# Side-chain chemistry at a nanobody interface with an archaeal CRM domain-containing protein

The site on this archaeal CRM domain-containing protein mixes acidic and basic side chains with nonpolar patches across helix, strand and loop. A binder must cover the nonpolar surface while compensating the polar groups it removes from water.

Target sequence: MLQQKEIQLGKKGITPEFIKDIENRLEKHRNITLKVGVLKSIRPEGKADVKKYADELVEKLGEKYTVKTLGFSIFLRKWRKARVPKE

Starting nanobody (VHH): QVQLVESGGGMVQPGGSLRLSCAASGFTSDAYRDSWVRRAPGKGPEWVSVIDFSGSKASYADSVEGRFTISRDNAKNTLYLQMNSLKPEDTALYYCARRSAYWDEPPNIYWGQGTQVTVSS

In silico complex, binder last:
Amino acid sequence: MLQQKEIQLGKKGITPEFIKDIENRLEKHRNITLKVGVLKSIRPEGKADVKKYADELVEKLGEKYTVKTLGFSIFLRKWRKARVPKE
Amino acid sequence: QVQLVESGGGMVQPGGSLRLSCAASGFTSDAYRDSWVRRAPGKGPEWVSVIDFSGSKASYADSVEGRFTISRDNAKNTLYLQMNSLKPEDTALYYCARRSAYWDEPPNIYWGQGTQVTVSS
Repeated sequence: MLQQKEIQLGKKGITPEFIKDIENRLEKHRNITLKVGVLKSIRPEGKADVKKYADELVEKLGEKYTVKTLGFSIFLRKWRKARVPKE
Repeated sequence: QVQLVESGGGMVQPGGSLRLSCAASGFTSDAYRDSWVRRAPGKGPEWVSVIDFSGSKASYADSVEGRFTISRDNAKNTLYLQMNSLKPEDTALYYCARRSAYWDEPPNIYWGQGTQVTVSS
């Protein structure tokens, strides 16, 4: 069963330090899903803002990371290897 | 309606170079990872390369590393594969593929029609 950890995205936004923290957590615990709660004050447009943050996170993290949004939370995982398209 | 269109294939001698392009249109999100996949005659598909949507991080199959370079131009919404030092075993139909960074969004993968690369003397 995957362990779930939680952090908050706050008014400082997606800083290099925030990205590095995510990378370290997902490297240390390779089989977890990291939950990122989005502080209400930084999402005045609701889920549209959450989607924008999720897009930025996976852009900055790179192709070995994948994302899901649910409600006002962002869920992140790291894969050990990039997935190869099957066909 | 979304579409991926490959171009730039052709016939080239061993040791030569080609640059493949993949024009993307109709996509409403920017959170995709783009790949090149090739299918040689009589063989199954082989993953060649993948790049994130920012263009900053890329991975390569061992068989092409050091010879091929994937890149993208987000202003033109176009994916590239620079192929150098081509070998006869690189002969294949080359497809671009685009997949979502979101693990729960179907369909997960879109495919182009392919462009033929033939490397022969």

All structures and binding effects here come from computation rather than measurement. Numbering is sequential along each chain, not by antibody convention. Each variant is compared with the parent sequence, the best design up to that point.

## W103Y

Consider W103Y in CDR3. Relative to the parent sequence, predicted affinity is lowered. The tryptophan lies against target T33, T66, V67, K68, F75, L76 and R77, and shares a backbone hydrogen bond with V67. The variant cannot be placed reliably, perhaps because its smaller ring covers these strands less well. The binder keeps W103.

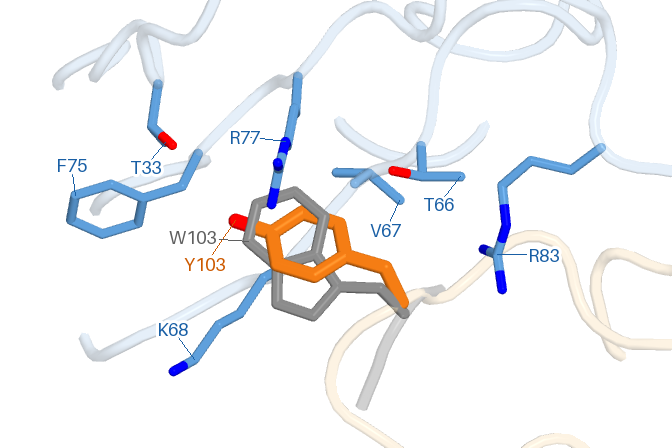
W103Y, with the old side chain gray, the new one orange and target residues, including V67, F75 and R77, blue. These views use one predicted model apiece and draw its polar contacts as dashes; the text counts only contacts that most of the models share.

## K57V

The K57V mutation in CDR2 compromises predicted affinity. The lysine only grazes target K60, L61 and G62, yet valine leaves the binding geometry uncertain. Such light contacts do not explain the loss, and lysine stays.

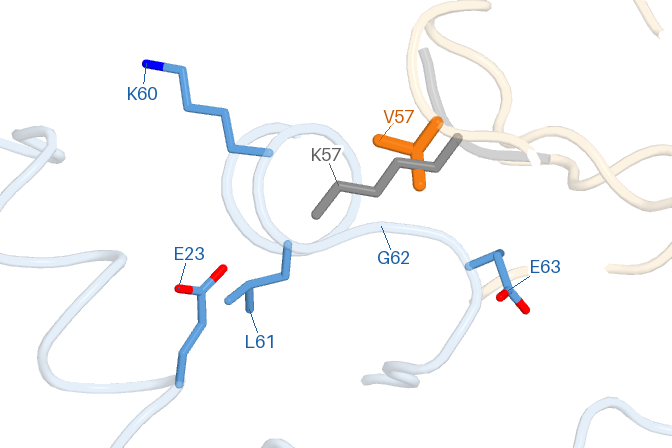
K57V with target K60, L61, G62 and E63.

## Y102R

A change is made to CDR3: Y102R. The computed outcome for binding is a steep decline. Tyrosine rests on target K51, A54 and V67 and hydrogen-bonds to D55, whereas arginine yields no dependable model. A flexible cation probably cannot replace the ring's packing, even beside an acid. Tyrosine is retained.

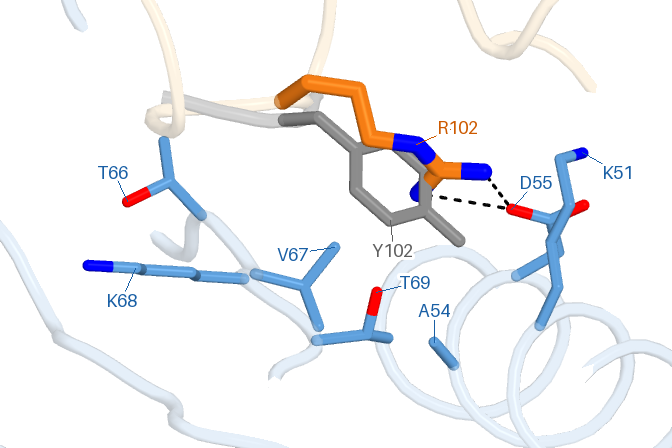
Y102R with target K51, A54, D55 and V67.

## A97E

Put simply, A97E is predicted to leave the binder sticking about as before. At the base of CDR3, alanine brushes target P85, and glutamate brushes target R83 without forming a salt bridge. The mutation is not carried forward.

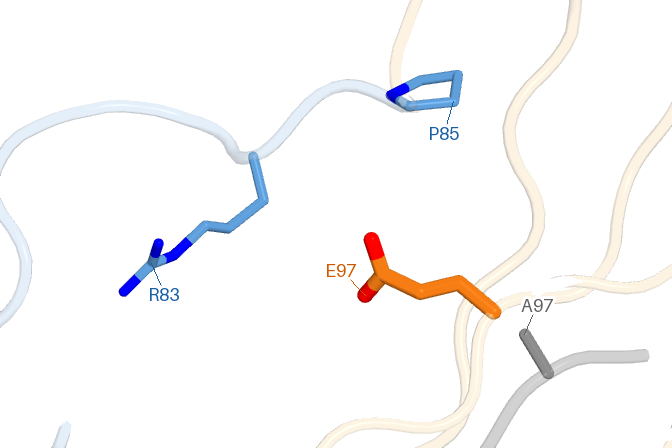
A97E with target R83 and P85.

## A31V

With A31V in CDR1, the binder is expected to bind better. Alanine scarcely reaches target D55, while valine packs against both D55 and V58, suggesting that its branched side chain fills space along the helix. Binder W103 also gains a backbone hydrogen bond to target T66. A31V enters the parent sequence.

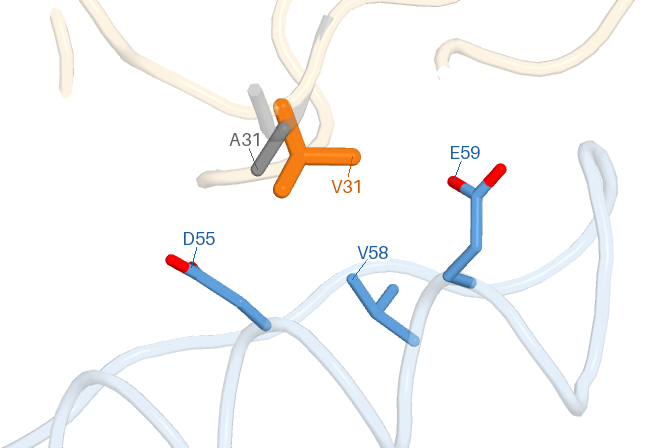
A31V with target D55, V58 and E59.

## W103Y alongside V31

For this updated binder, W103Y severely hinders predicted binding. Tryptophan covers the same strand surface, with backbone hydrogen bonds to target T66 and V67, and tyrosine again gives no trustworthy arrangement. Better CDR1 packing apparently cannot compensate for the smaller ring, so tryptophan remains.

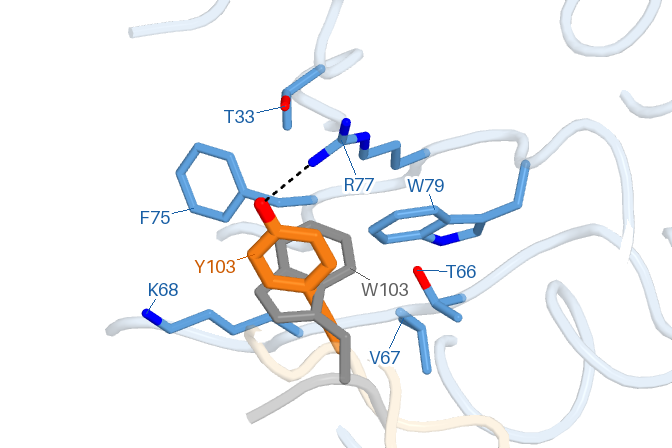
W103Y with target T66, V67, F75, R77 and W79.

## D52Y

Consider D52Y in CDR2. Modelled affinity falls below that of the parent sequence. Aspartate sits near the like charge of target E59, while tyrosine lies against target G62 and E63. Elsewhere, binder P45 loses target V84 and binder V50 loses target E63. The ring's bulk may cost more than charge removal gains, and the variant is dropped.

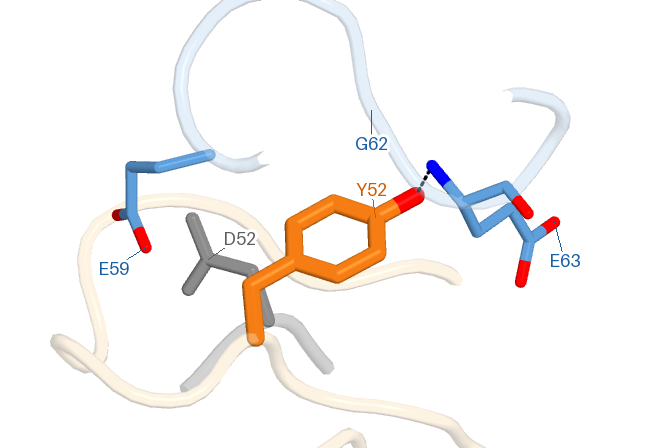
D52Y with target E59, G62 and E63.

## R33K

The R33K mutation in CDR1 greatly compromises computed affinity. Arginine hydrogen-bonds to the backbone of target V58, G62 and Y65 and leans on E63. The variant has no well-defined placement and is set aside. Lysine preserves the charge, but probably cannot reproduce the contacts of the broad, flat guanidinium group.

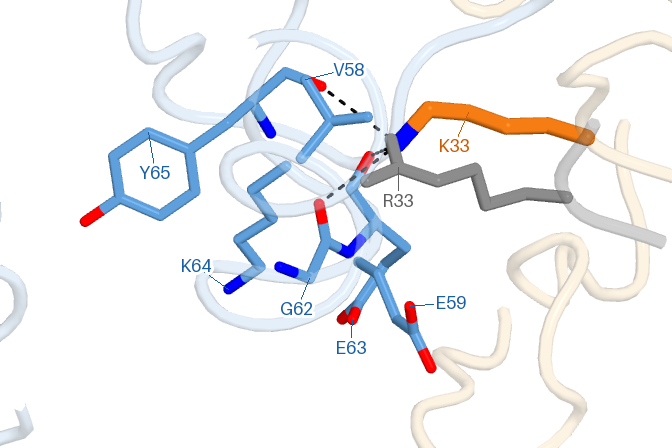
R33K with target V58, G62, E63 and Y65.

## S29Q

CDR1 receives the mutation S29Q. The predicted outcome is essentially no change in binding. Neither residue makes lasting contact with the target, which likely explains the tolerance. Serine is kept.

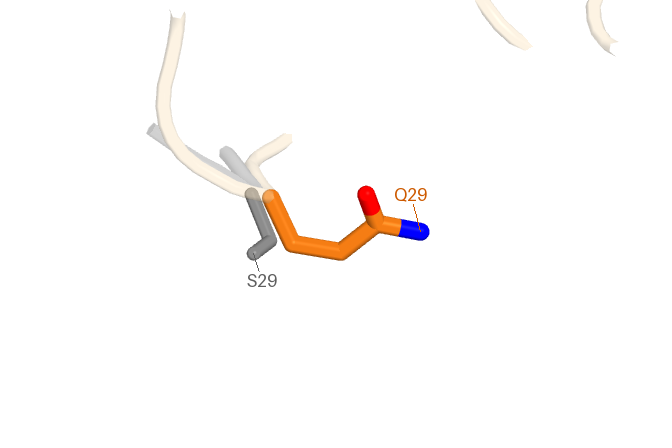
S29Q, with no target residue close enough to be drawn.

## D52N

In short, D52N makes the modelled binder stick far more tightly. Asparagine removes the negative charge beside target E59, hydrogen-bonds to that residue's backbone, and packs against E59 and E63. Target E59 also gains packing from binder V31 and a salt bridge with binder R33, while binder K57 settles onto target G62.

Because tyrosine is also neutral, the benefit seems to require a compact hydrogen-bond donor as well as relief of repulsion. D52N joins A31V in the parent sequence.

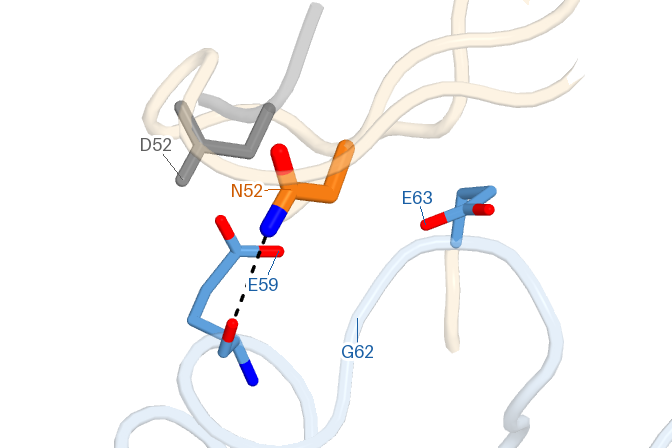
D52N with target E59, G62 and E63.

## Y102S

With Y102S in place, the binder is expected to bind far worse. Tyrosine contacts target A54, D55 and V67 and hydrogen-bonds to D55, while serine produces no reliable complex. Serine keeps a hydroxyl but presumably lacks the necessary reach and packing surface. It is not adopted.

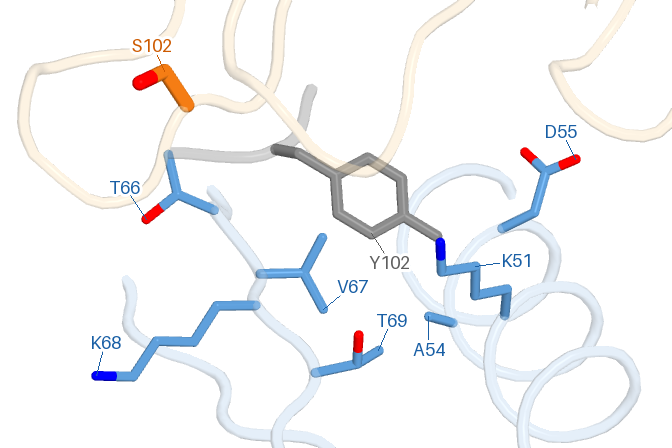
Y102S with target A54, D55 and V67.

## A58I

For this binder, A58I in CDR2 is predicted to be roughly binding-neutral. Alanine's backbone hydrogen-bonds to target E63, whereas isoleucine has no persistent contact. Binder Y102 gains packing on target K51, but other contacts lapse, including the salt bridge from binder R33 to target E59. These changes may be minor or offsetting. Alanine stays.

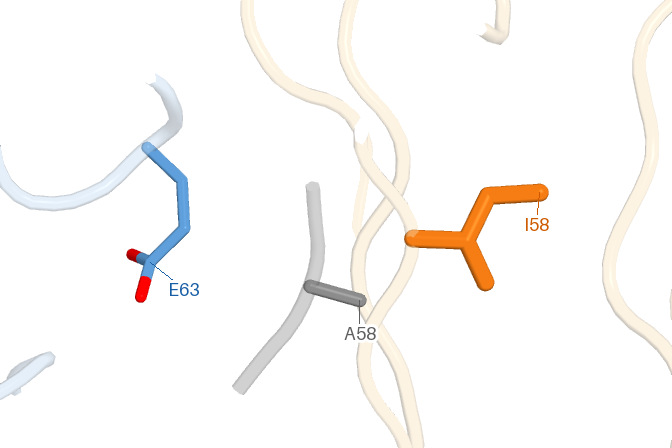
A58I with target E63.

## F53R

Consider F53R in CDR2. Predicted affinity is lowered. A backbone hydrogen bond to target E59 gives way to a glancing contact. Binder S54 gains packing on that glutamate, but binder V31 and R33 lose their contacts with it. The added cation appears to disturb this network without forming its own salt bridge, and phenylalanine is retained.

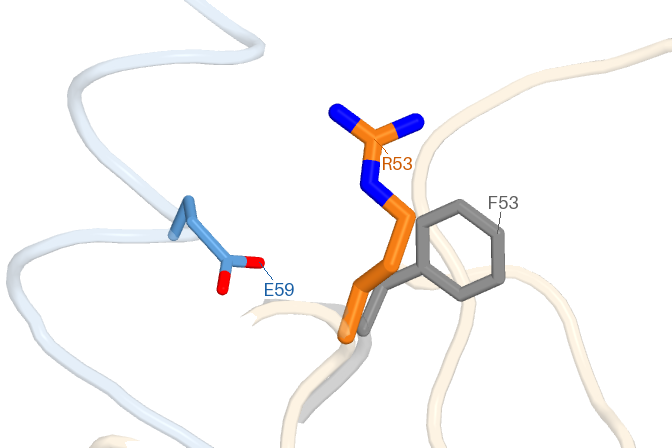
F53R with target E59.

## D104L

The D104L mutation in CDR3 largely spares computed affinity. Aspartate rests against target K68, leucine finds no steady partner, and binder W103 loses contact with target T33. Both contacts therefore seem dispensable. The parent sequence is unchanged.

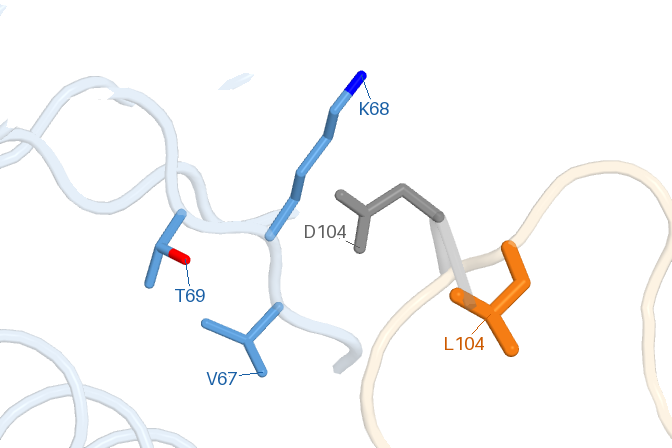
D104L with target V67, K68 and T69.

## Y102F

A change is made to the binder: Y102F. The predicted result is a large decline in binding. Phenylalanine keeps the ring but lacks the hydroxyl for hydrogen bonding to target D55, and no clear binding mode emerges. Together with the serine and arginine variants, this suggests that ring and hydroxyl are both needed. Tyrosine stays.

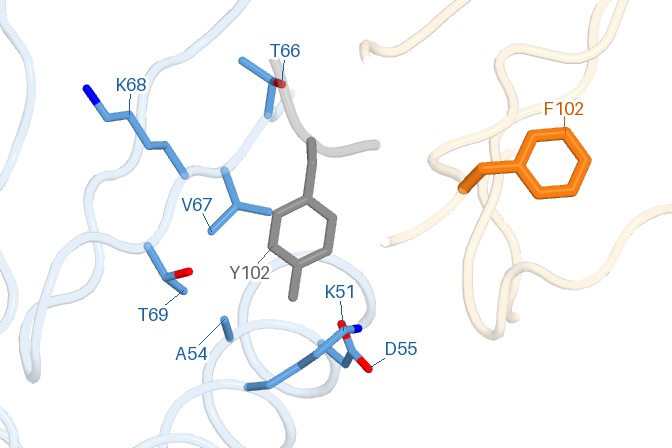
Y102F laid onto the earlier design's pose, with target A54, D55 and V67.

## V50K

Put simply, V50K in CDR2 makes the binder stick far less tightly in the model. Valine packs against target E63, but with lysine the binder shifts and the new side chain only skims target E87. Binder V31 loses its packing on target E59, binder N52 its backbone-directed bond there, and binder W47 its contact with target A82. A long, charged residue probably fits poorly here, and valine is kept.

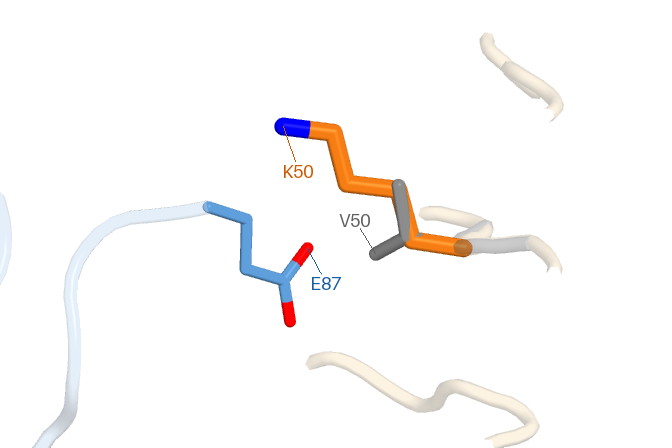
V50K with target E87, the old binder laid onto the new pose.

## R33F

With R33F in place, the binder is expected to bind better. Arginine's backbone-directed hydrogen bonds and its salt bridge to target E59 give way to ring packing on target V58, G62 and E63. Binder R99 gains a hydrogen bond to the target E63 backbone and packing on W79, and binder W47 moves from target A82 to R83. Binder N52 and S59 lose contacts with target E63.

Given the lysine result, a broad, flat side chain may matter more here than positive charge. R33F is carried forward.

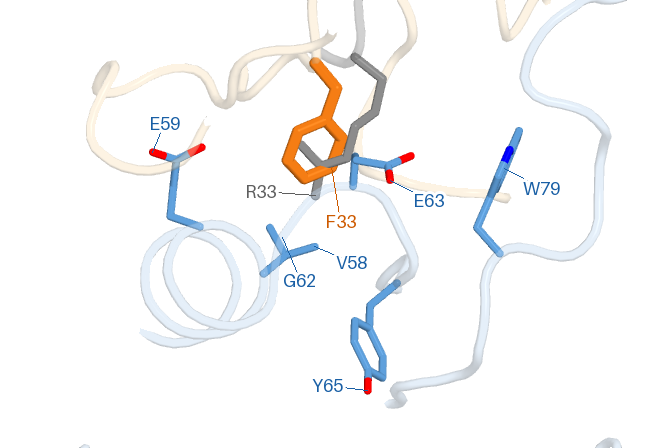
R33F with target V58, E59, G62 and E63.

## A31V, R33F and D52N together

The best design overall carries these three mutations. Its interface is modelled with confidence, and its predicted binding is far better than that of the start.

Final sequence: QVQLVESGGGMVQPGGSLRLSCAASGFTSDVYFDSWVRRAPGKGPEWVSVINFSGSKASYADSVEGRFTISRDNAKNTLYLQMNSLKPEDTALYYCARRSAYWDEPPNIYWGQGTQVTVSS

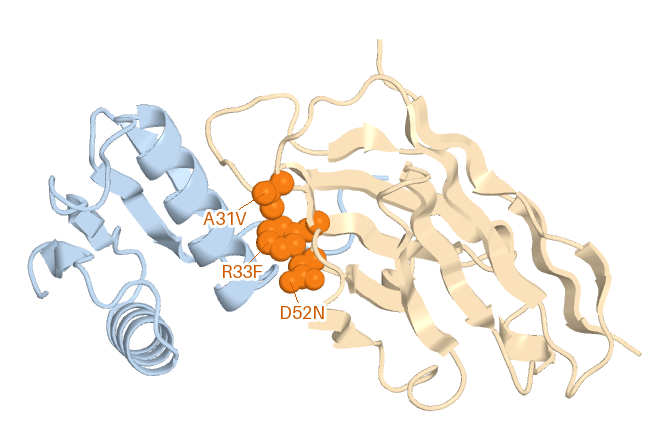
The whole final complex, with the target pale blue, the binder pale orange and the side chains of A31V, R33F and D52N as orange spheres.

## What this target wants from a binder

The predictions favor two aromatic anchors in CDR3: W103 across the target's strands, with its backbone paired to target V67, and Y102, offering both a ring and a hydroxyl near target D55. Along the helix and adjoining loop, they favor valine at binder position 31, phenylalanine at 33 and a small neutral amide at 52, facing target E59. Binder V50, F53 and K57 each outperform the one alternative tried, while the mutations at 29, 58, 97 and 104 matter little.

The predictions argue against an acid or a bulky ring at binder position 52, and against adding cations at 50, 53 or 102 merely because target acids lie nearby. They also disfavor the seemingly conservative W103Y, Y102F and R33K, which preserve a residue's class but alter its shape or hydrogen bonding.